Designing a minibinder against HPr

A histidine that carries a phosphoryl group between proteins is the signature residue of the phosphocarrier protein HPr. Our target is HPr from an Actinomycetes bacterium, and a 63-residue helical minibinder is modelled over this histidine and the neighboring helices. All structures and binding effects here come from computation and would have to be confirmed by experiment.

Target sequence: MKTFKVKIQNSEGLHARPASQLVSLCHRFESNITLTFADMEADGKNITEALGLGAEKDDELIIRAEGKDESEVKEALKKLFTANAPETEKVQEYGDH

Starting binder: NPLGRKWTPEDFKIVMDEIIENSKTDKSFIEQGYAFIDMIKDRMEGLTEEQMLAYFEEGIAAQ

In silico complex, binder last:
Amino acid sequence: MKTFKVKIQNSEGLHARPASQLVSLCHRFESNITLTFADMEADGKNITEALGLGAEKDDELIIRAEGKDESEVKEALKKLFTANAPETEKVQEYGDH
Amino acid sequence: NPLGRKWTPEDFKIVMDEIIENSKTDKSFIEQGYAFIDMIKDRMEGLTEEQMLAYFEEGIAAQ
């Protein structure tokens, strides 16, 4: 069993496109995948449950993967949620101090 | 802005098309499609519940 956390960096949160990408990716694996946010659990292969978590930008999900391919799930989901901001966006969006 | 977000027809279509596609290989997505519509119907802009159901049911029937 693999337990890990990911941070939602998309400005729309766990909404239409990011949620669809997450569920579609989870559907490719044999492992059971559970998403946890704010004491709620969702099946990572169920789009309605994933959307129902209501997770937003900067929220963290706790993900539990259990099965033959659980290590591959961990690597794939960390990659999905690990996004680098474009170089120009980083420069333009930094706030003043 | 995330708080109080309404659903748009574009976002509905993104999620629903994925549900319809997955229902070809996993029939549990049929139930998920109805659950999704029920979850968002009171926050849906530009589509009625009837229109959302028609889109979904036509999509799964075309399989």
């Amino acid at each position: 069993m693999k337990t890990f956390k990911v941070k939602i960096q998309n400005s729309e949160g766990l909404h239409a496109r990011p949620a669809s990408q997450l569920v579609s990716l989870c559907h490719r694996f044999e492992s059971n995948i559970t998403l946890t946010f704010a004491d709620m659990e969702a099946d990572g292969k169920n789009i309605t449950e994933a959307l129902g978590l209501g997770a937003e930008k900067d929220d963290e999900l706790i993900i539990r993967a259990e099965g033959k391919d659980e290590s591959e799930v961990k690597e794939a989901l960390k990659k999905l949620f690990t996004a680098n901001a474009p170089e120009t966006e980083k420069v333009q969006e930094y706030g003043d101090h | 802005n995330p708080l109080g977000r309404k659903w748009t027809p574009e976002d509905f279509k993104i999620v629903m098309d994925e549900i319809i596609e997955n229902s070809k290989t996993d029939k549990s997505f049929i139930e998920q499609g109805y659950a999704f519509i029920d979850m968002i119907k009171d926050r849906m802009e530009g589509l009625t519940e009837e229109q959302m159901l028609a889109y979904f049911e036509e999509g799964i029937a075309a399989q």

Each round mutates the working design, the best binder so far, and is compared with it. Residues belong to the binder unless marked as the target's.

What does E18W/I19R/D26E do to the starting design? Prediction: affinity decreases sharply. In helix 1, E18 hydrogen-bonds to target S24 and I19 rests against target I47, while loop residue D26 meets target H27. The variant cannot be placed reliably, but a charged arginine beside an isoleucine is a plausible liability.

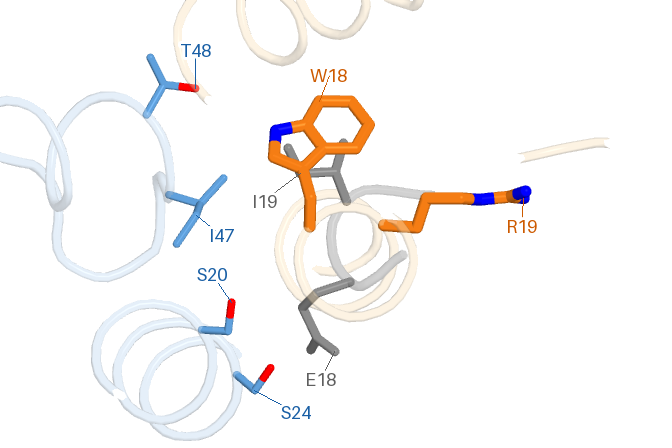
E18W/I19R near target S20, S24, I47 and T48, with old side chains gray, new ones orange and target residues blue. Dashes in these pictures mark polar contacts in a single prediction; some don't hold up in repeat predictions, and the text doesn't count them.

How does W7F/Q32R/M39F fare? Prediction: it is deleterious. In helix 2, Q32 touches target N46 and hydrogen-bonds with target I47 and T48; arginine gives these up for a bond to the target K45 backbone. The smaller ring at loop position 7 loses target A16. F39 adds target G52, apparently without compensating.

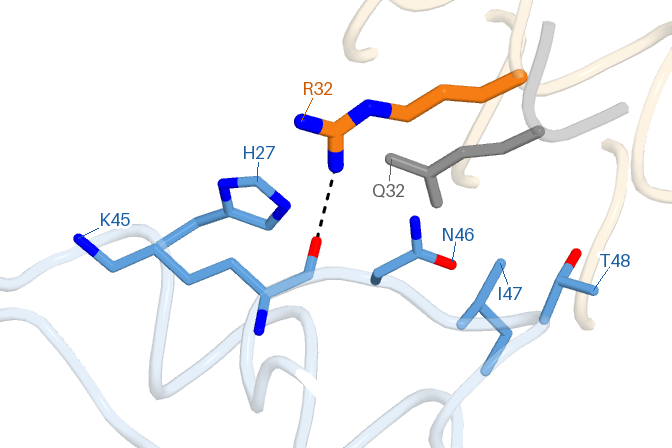
Q32R among target H27, K45, N46, I47 and T48.

What about I14N/D26N/Q32N? Prediction: a large decrease in affinity, with no dependable binding model. Asparagine puts a polar group where I14 covers target A16 and R17. At position 32 it keeps the amide, but may be too short to reach the target backbone.

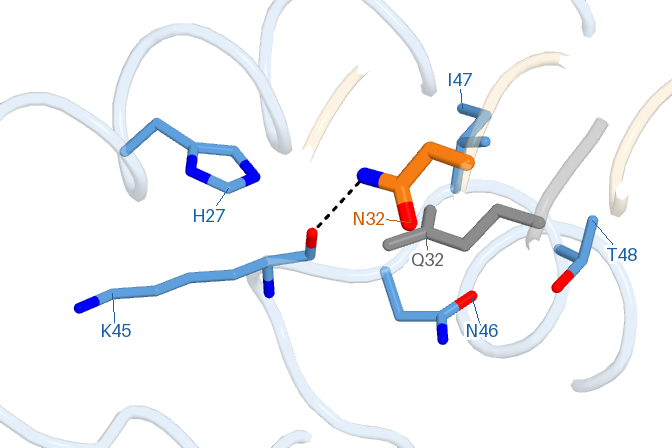
Q32N with target H27, K45, N46, I47 and T48.

Where does V15H/F36I lead? Prediction: the pair is strongly deleterious, and the binder's placement becomes uncertain. V15 sits against target A16 and I47, where histidine may be too bulky. Isoleucine removes the helix 2 ring that meets target L51.

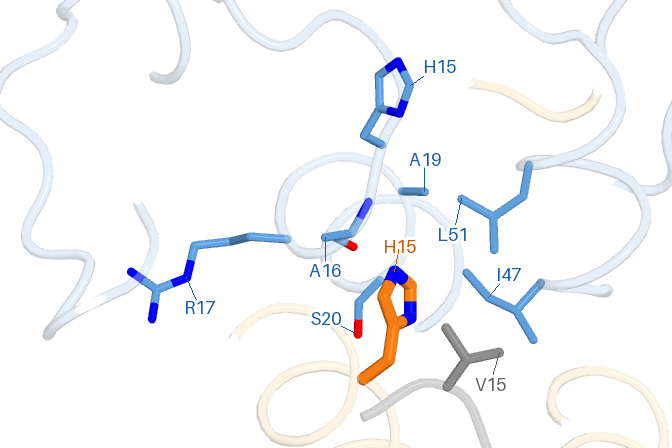
V15H beside target A16, S20, I47 and L51.

Now consider V15I/I19F/F29Y: what happens? Prediction: affinity falls steeply. Positions 15 and 19 both grow beside target I47, and the helix 2 ring next to target H27 gains a hydroxyl. Crowding is possible, though no trustworthy model of the complex is available to show it.

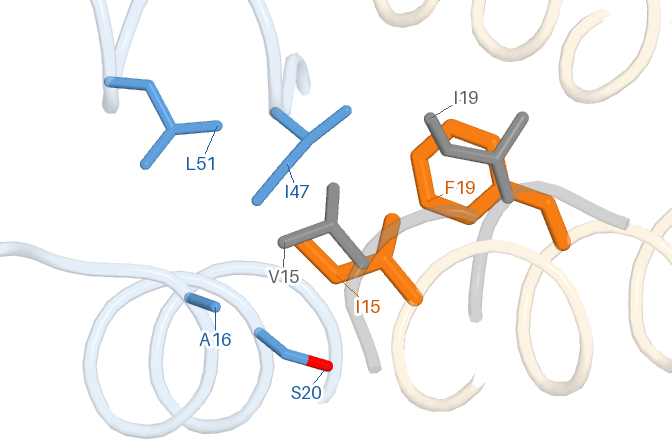
V15I/I19F with target A16, S20, I47 and L51.

What is the effect of I14V/I19T/Q32D? Prediction: it is highly deleterious, leaving the binding arrangement unresolved. Valine and threonine offer less hydrocarbon to target A16, R17 and I47. Aspartate normally cannot donate a hydrogen bond to a backbone carbonyl, as glutamine can.

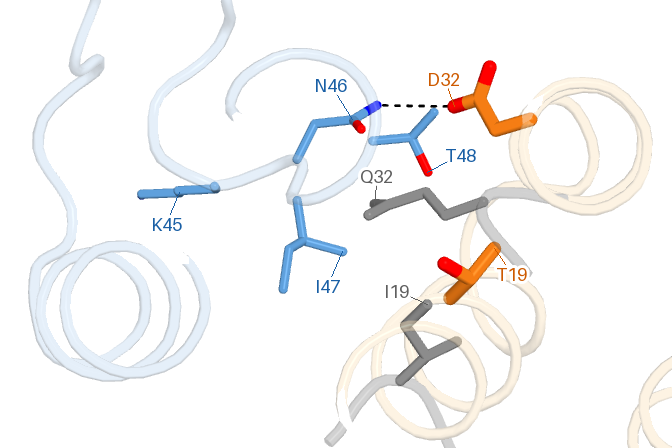
Q32D/I19T near target K45, N46, I47 and T48.

How does the interface respond to P2N/F29R? Prediction: affinity increases, and this becomes the working design. In the N-terminal loop, P2 touches only target E56, whereas asparagine also reaches target G54. R29 keeps the contact with target H27 and adds a hydrogen bond to it, as does N22. Either mutation could account for the gain.

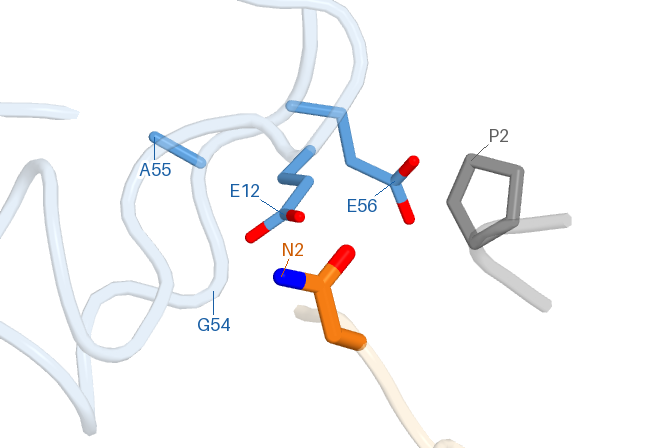
P2N beside target E12, G54, A55 and E56.

What follows from V15T/E18A/R29F? Prediction: the combination is beneficial and is carried forward. T15 keeps target I47 but leaves target A16 and L51, and A18 gives up glutamate's hydrogen bond to target S24. N22 now bonds to that serine instead of target H27, while the restored F29 lies against target V23 and H27. Shrinking helix 1 side chains may let their neighbors settle better.

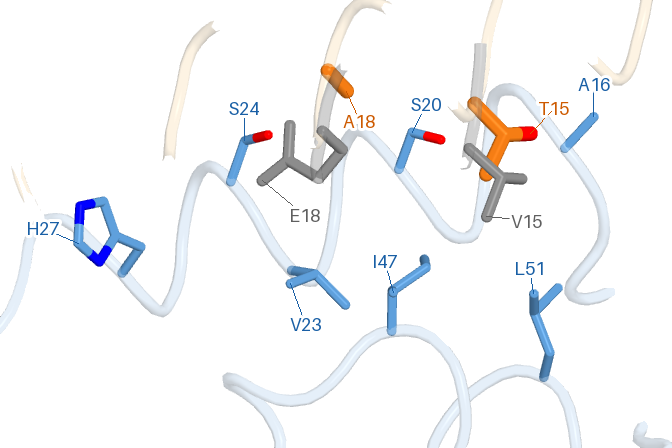
V15T/E18A with target A16, S20, V23, S24, I47 and L51.

What does Q32M/F36M bring? Prediction: affinity decreases greatly. M32 stays near target N46 and I47, but lacks the amide that by now bonds to the backbone of target K45 and I47. M36 still touches target L51, though a flexible chain may cover it less well than a ring.

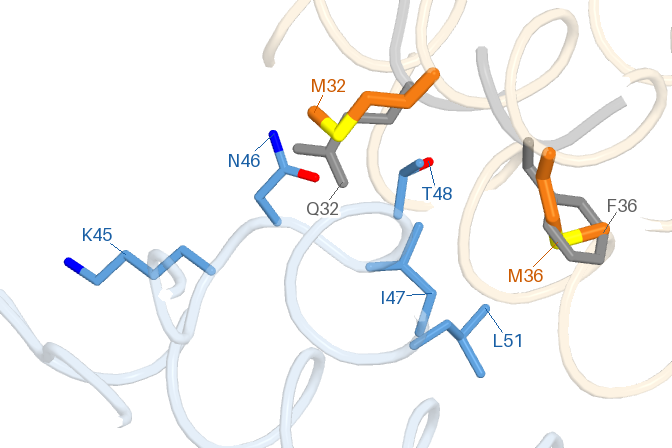
Q32M/F36M against target K45, N46, I47, T48 and L51.

And D26N/A35V/M39Y? Prediction: affinity rises, giving a new working design. In helix 2, A35 only grazes target T48, while valine makes firm contact. Y39 meets target T48 and L51 as methionine does, probably with a broader face, and N26 stays against target H27. D26N also appears in the third round's losing set, a reminder that a group's outcome does not judge each member.

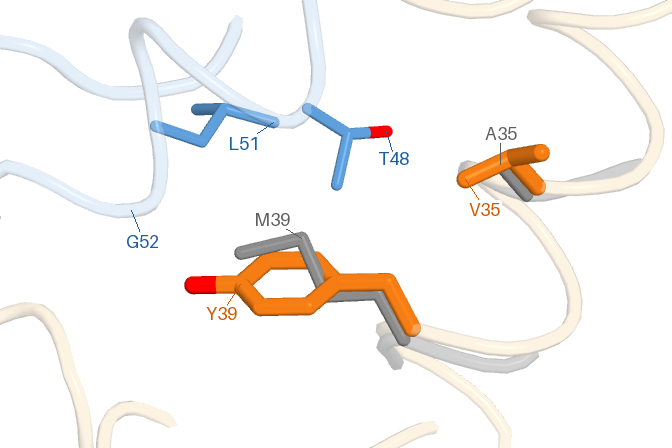
M39Y/A35V next to target T48, L51 and G52.

What happens with N2A/I19A/N22S? Prediction: the set is very deleterious, and no credible complex emerges. In the working design, N2 hydrogen-bonds to the backbone of target E12 and A55, I19 covers target I47, and N22 bonds to target S24. Shortening all of them probably weakens widely separated anchors at once.

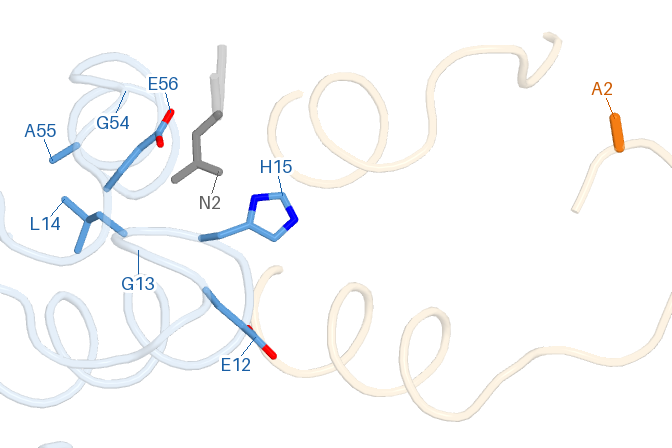
N2A beside target E12, G13, G54, A55 and E56.

How does Y39M/F56H compare? Prediction: affinity decreases. Methionine touches target T48 and L51 just as tyrosine does, and position 56 in helix 3 has no lasting target contact either way. The contacts leave the loss unexplained; it could reflect the missing tyrosine ring or a disturbed binder fold.

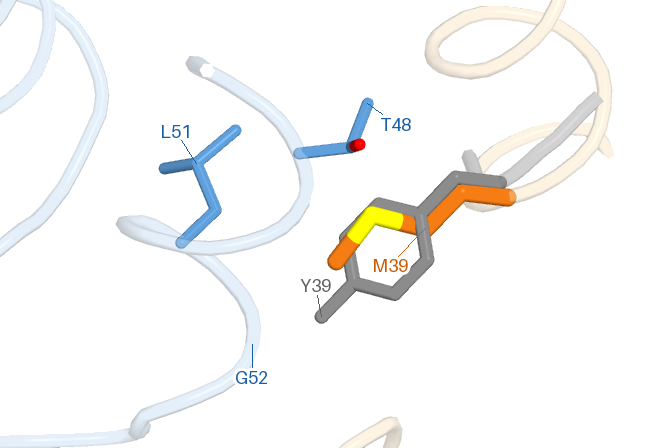
Y39M with target T48, L51 and G52.

What would N26F/F29Q/F36Y do? Prediction: a major drop in affinity, with the binder's position in doubt. Beside target H27, the polar and aromatic side chains trade places, removing the ring that covers target V23. Y36 may also bring an unwelcome hydroxyl toward target L51.

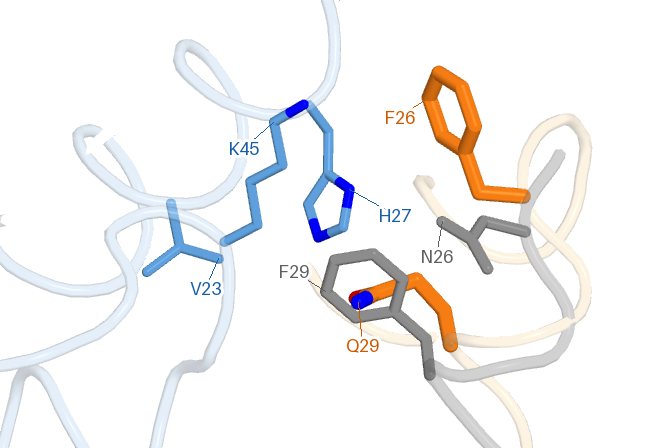
F29Q/N26F near target V23, H27 and K45.

What comes of L3I/R5M in the N-terminal loop? Prediction: it is essentially neutral, so the working design stays. I3 loses leucine's contact with target G52 and G54. M5 still touches target H15, the signature histidine, but neither it nor N2 now bonds to the target E12 backbone. These particular contacts appear dispensable.

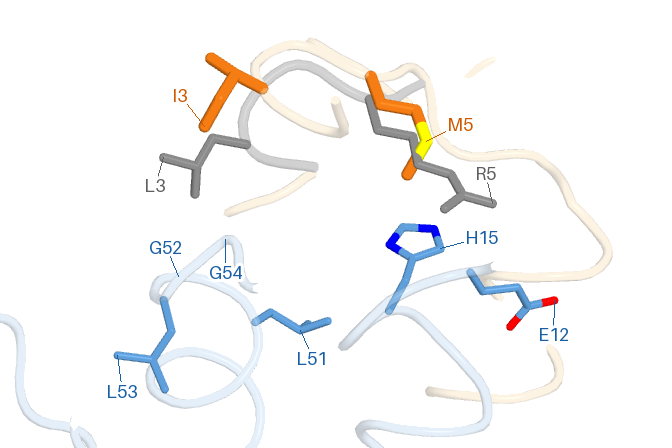
L3I/R5M with target E12, H15, G52 and G54.

Where does R5H/D11L/Y39H leave the design? Prediction: affinity is much lower. In helix 1, leucine removes D11's possible repulsion with target E12, but also its hydrogen bond to target H15. H5 scarcely reaches that histidine, H39 loses target L51, and N2's hydrogen bonds disappear. Any electrostatic relief seems outweighed.

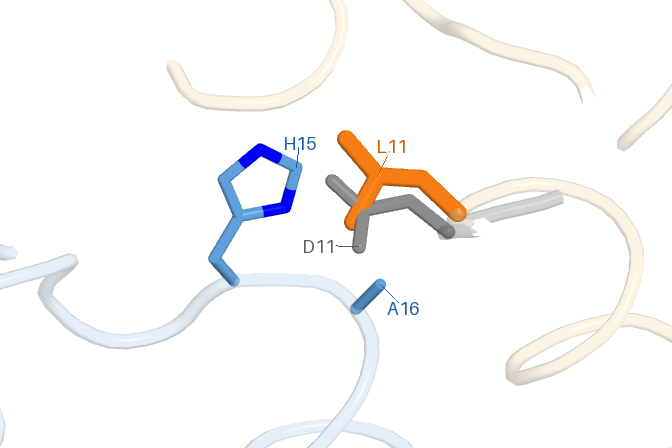
D11L beside target H15 and A16.

What is the result of N2P/R5G/F29Y? Prediction: it is strongly deleterious. Proline cannot reproduce N2's hydrogen bonds, glycine has no side chain for target H15, and L3 leaves target G52 and G54, suggesting that the loop lets go. Y29 keeps target H27 but loses target V23, and Y39 loses target L51.

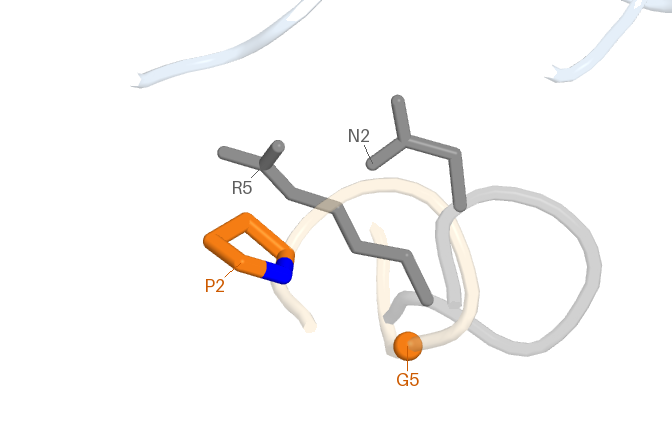
The binder positions changed by N2P/R5G.

The best design overall is the one from round ten. It carries P2N/V15T/E18A/D26N/A35V/M39Y, and its predicted affinity is far higher than the starting binder's, with a confidently modelled interface.

Final binder: NNLGRKWTPEDFKITMDAIIENSKTNKSFIEQGYVFIDYIKDRMEGLTEEQMLAYFEEGIAAQ

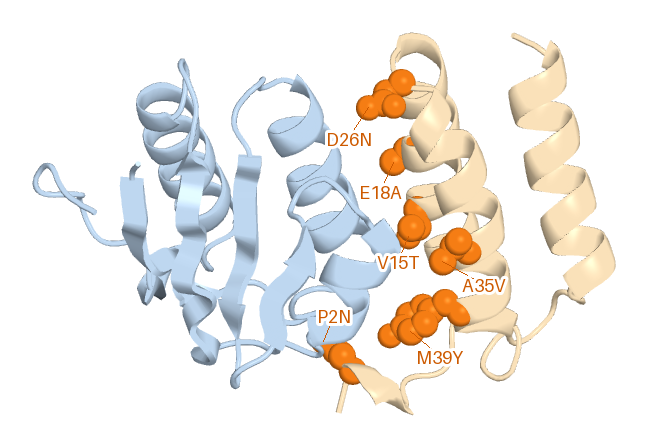
The final complex, with the target pale blue, the binder pale orange and side chains that differ from the start as orange spheres.

What does this target want? Since the mutations come in groups, each preference is an inference. The predictions favor nonpolar cover for target I47, T48 and L51, supplied by I19, V35 and the aromatic W7, F36 and Y39, with small side chains at 15 and 18. F29 suits target V23 and H27, although arginine there also appears in an improved design, and I14 lies against target R17.

The favored polar groups are those that reach a partner: Q32 for the backbone of target K45 and I47, N2 for the backbone around target A55, D11 for target H15 and N22 for target S24. Positions 3 and 5 tolerate some change. The predictions argue against enlarging position 15, stripping the N-terminal loop of its hydrogen bonds, or replacing I19, Q32 or F36, since every variant that alters one of those three is predicted to bind more weakly.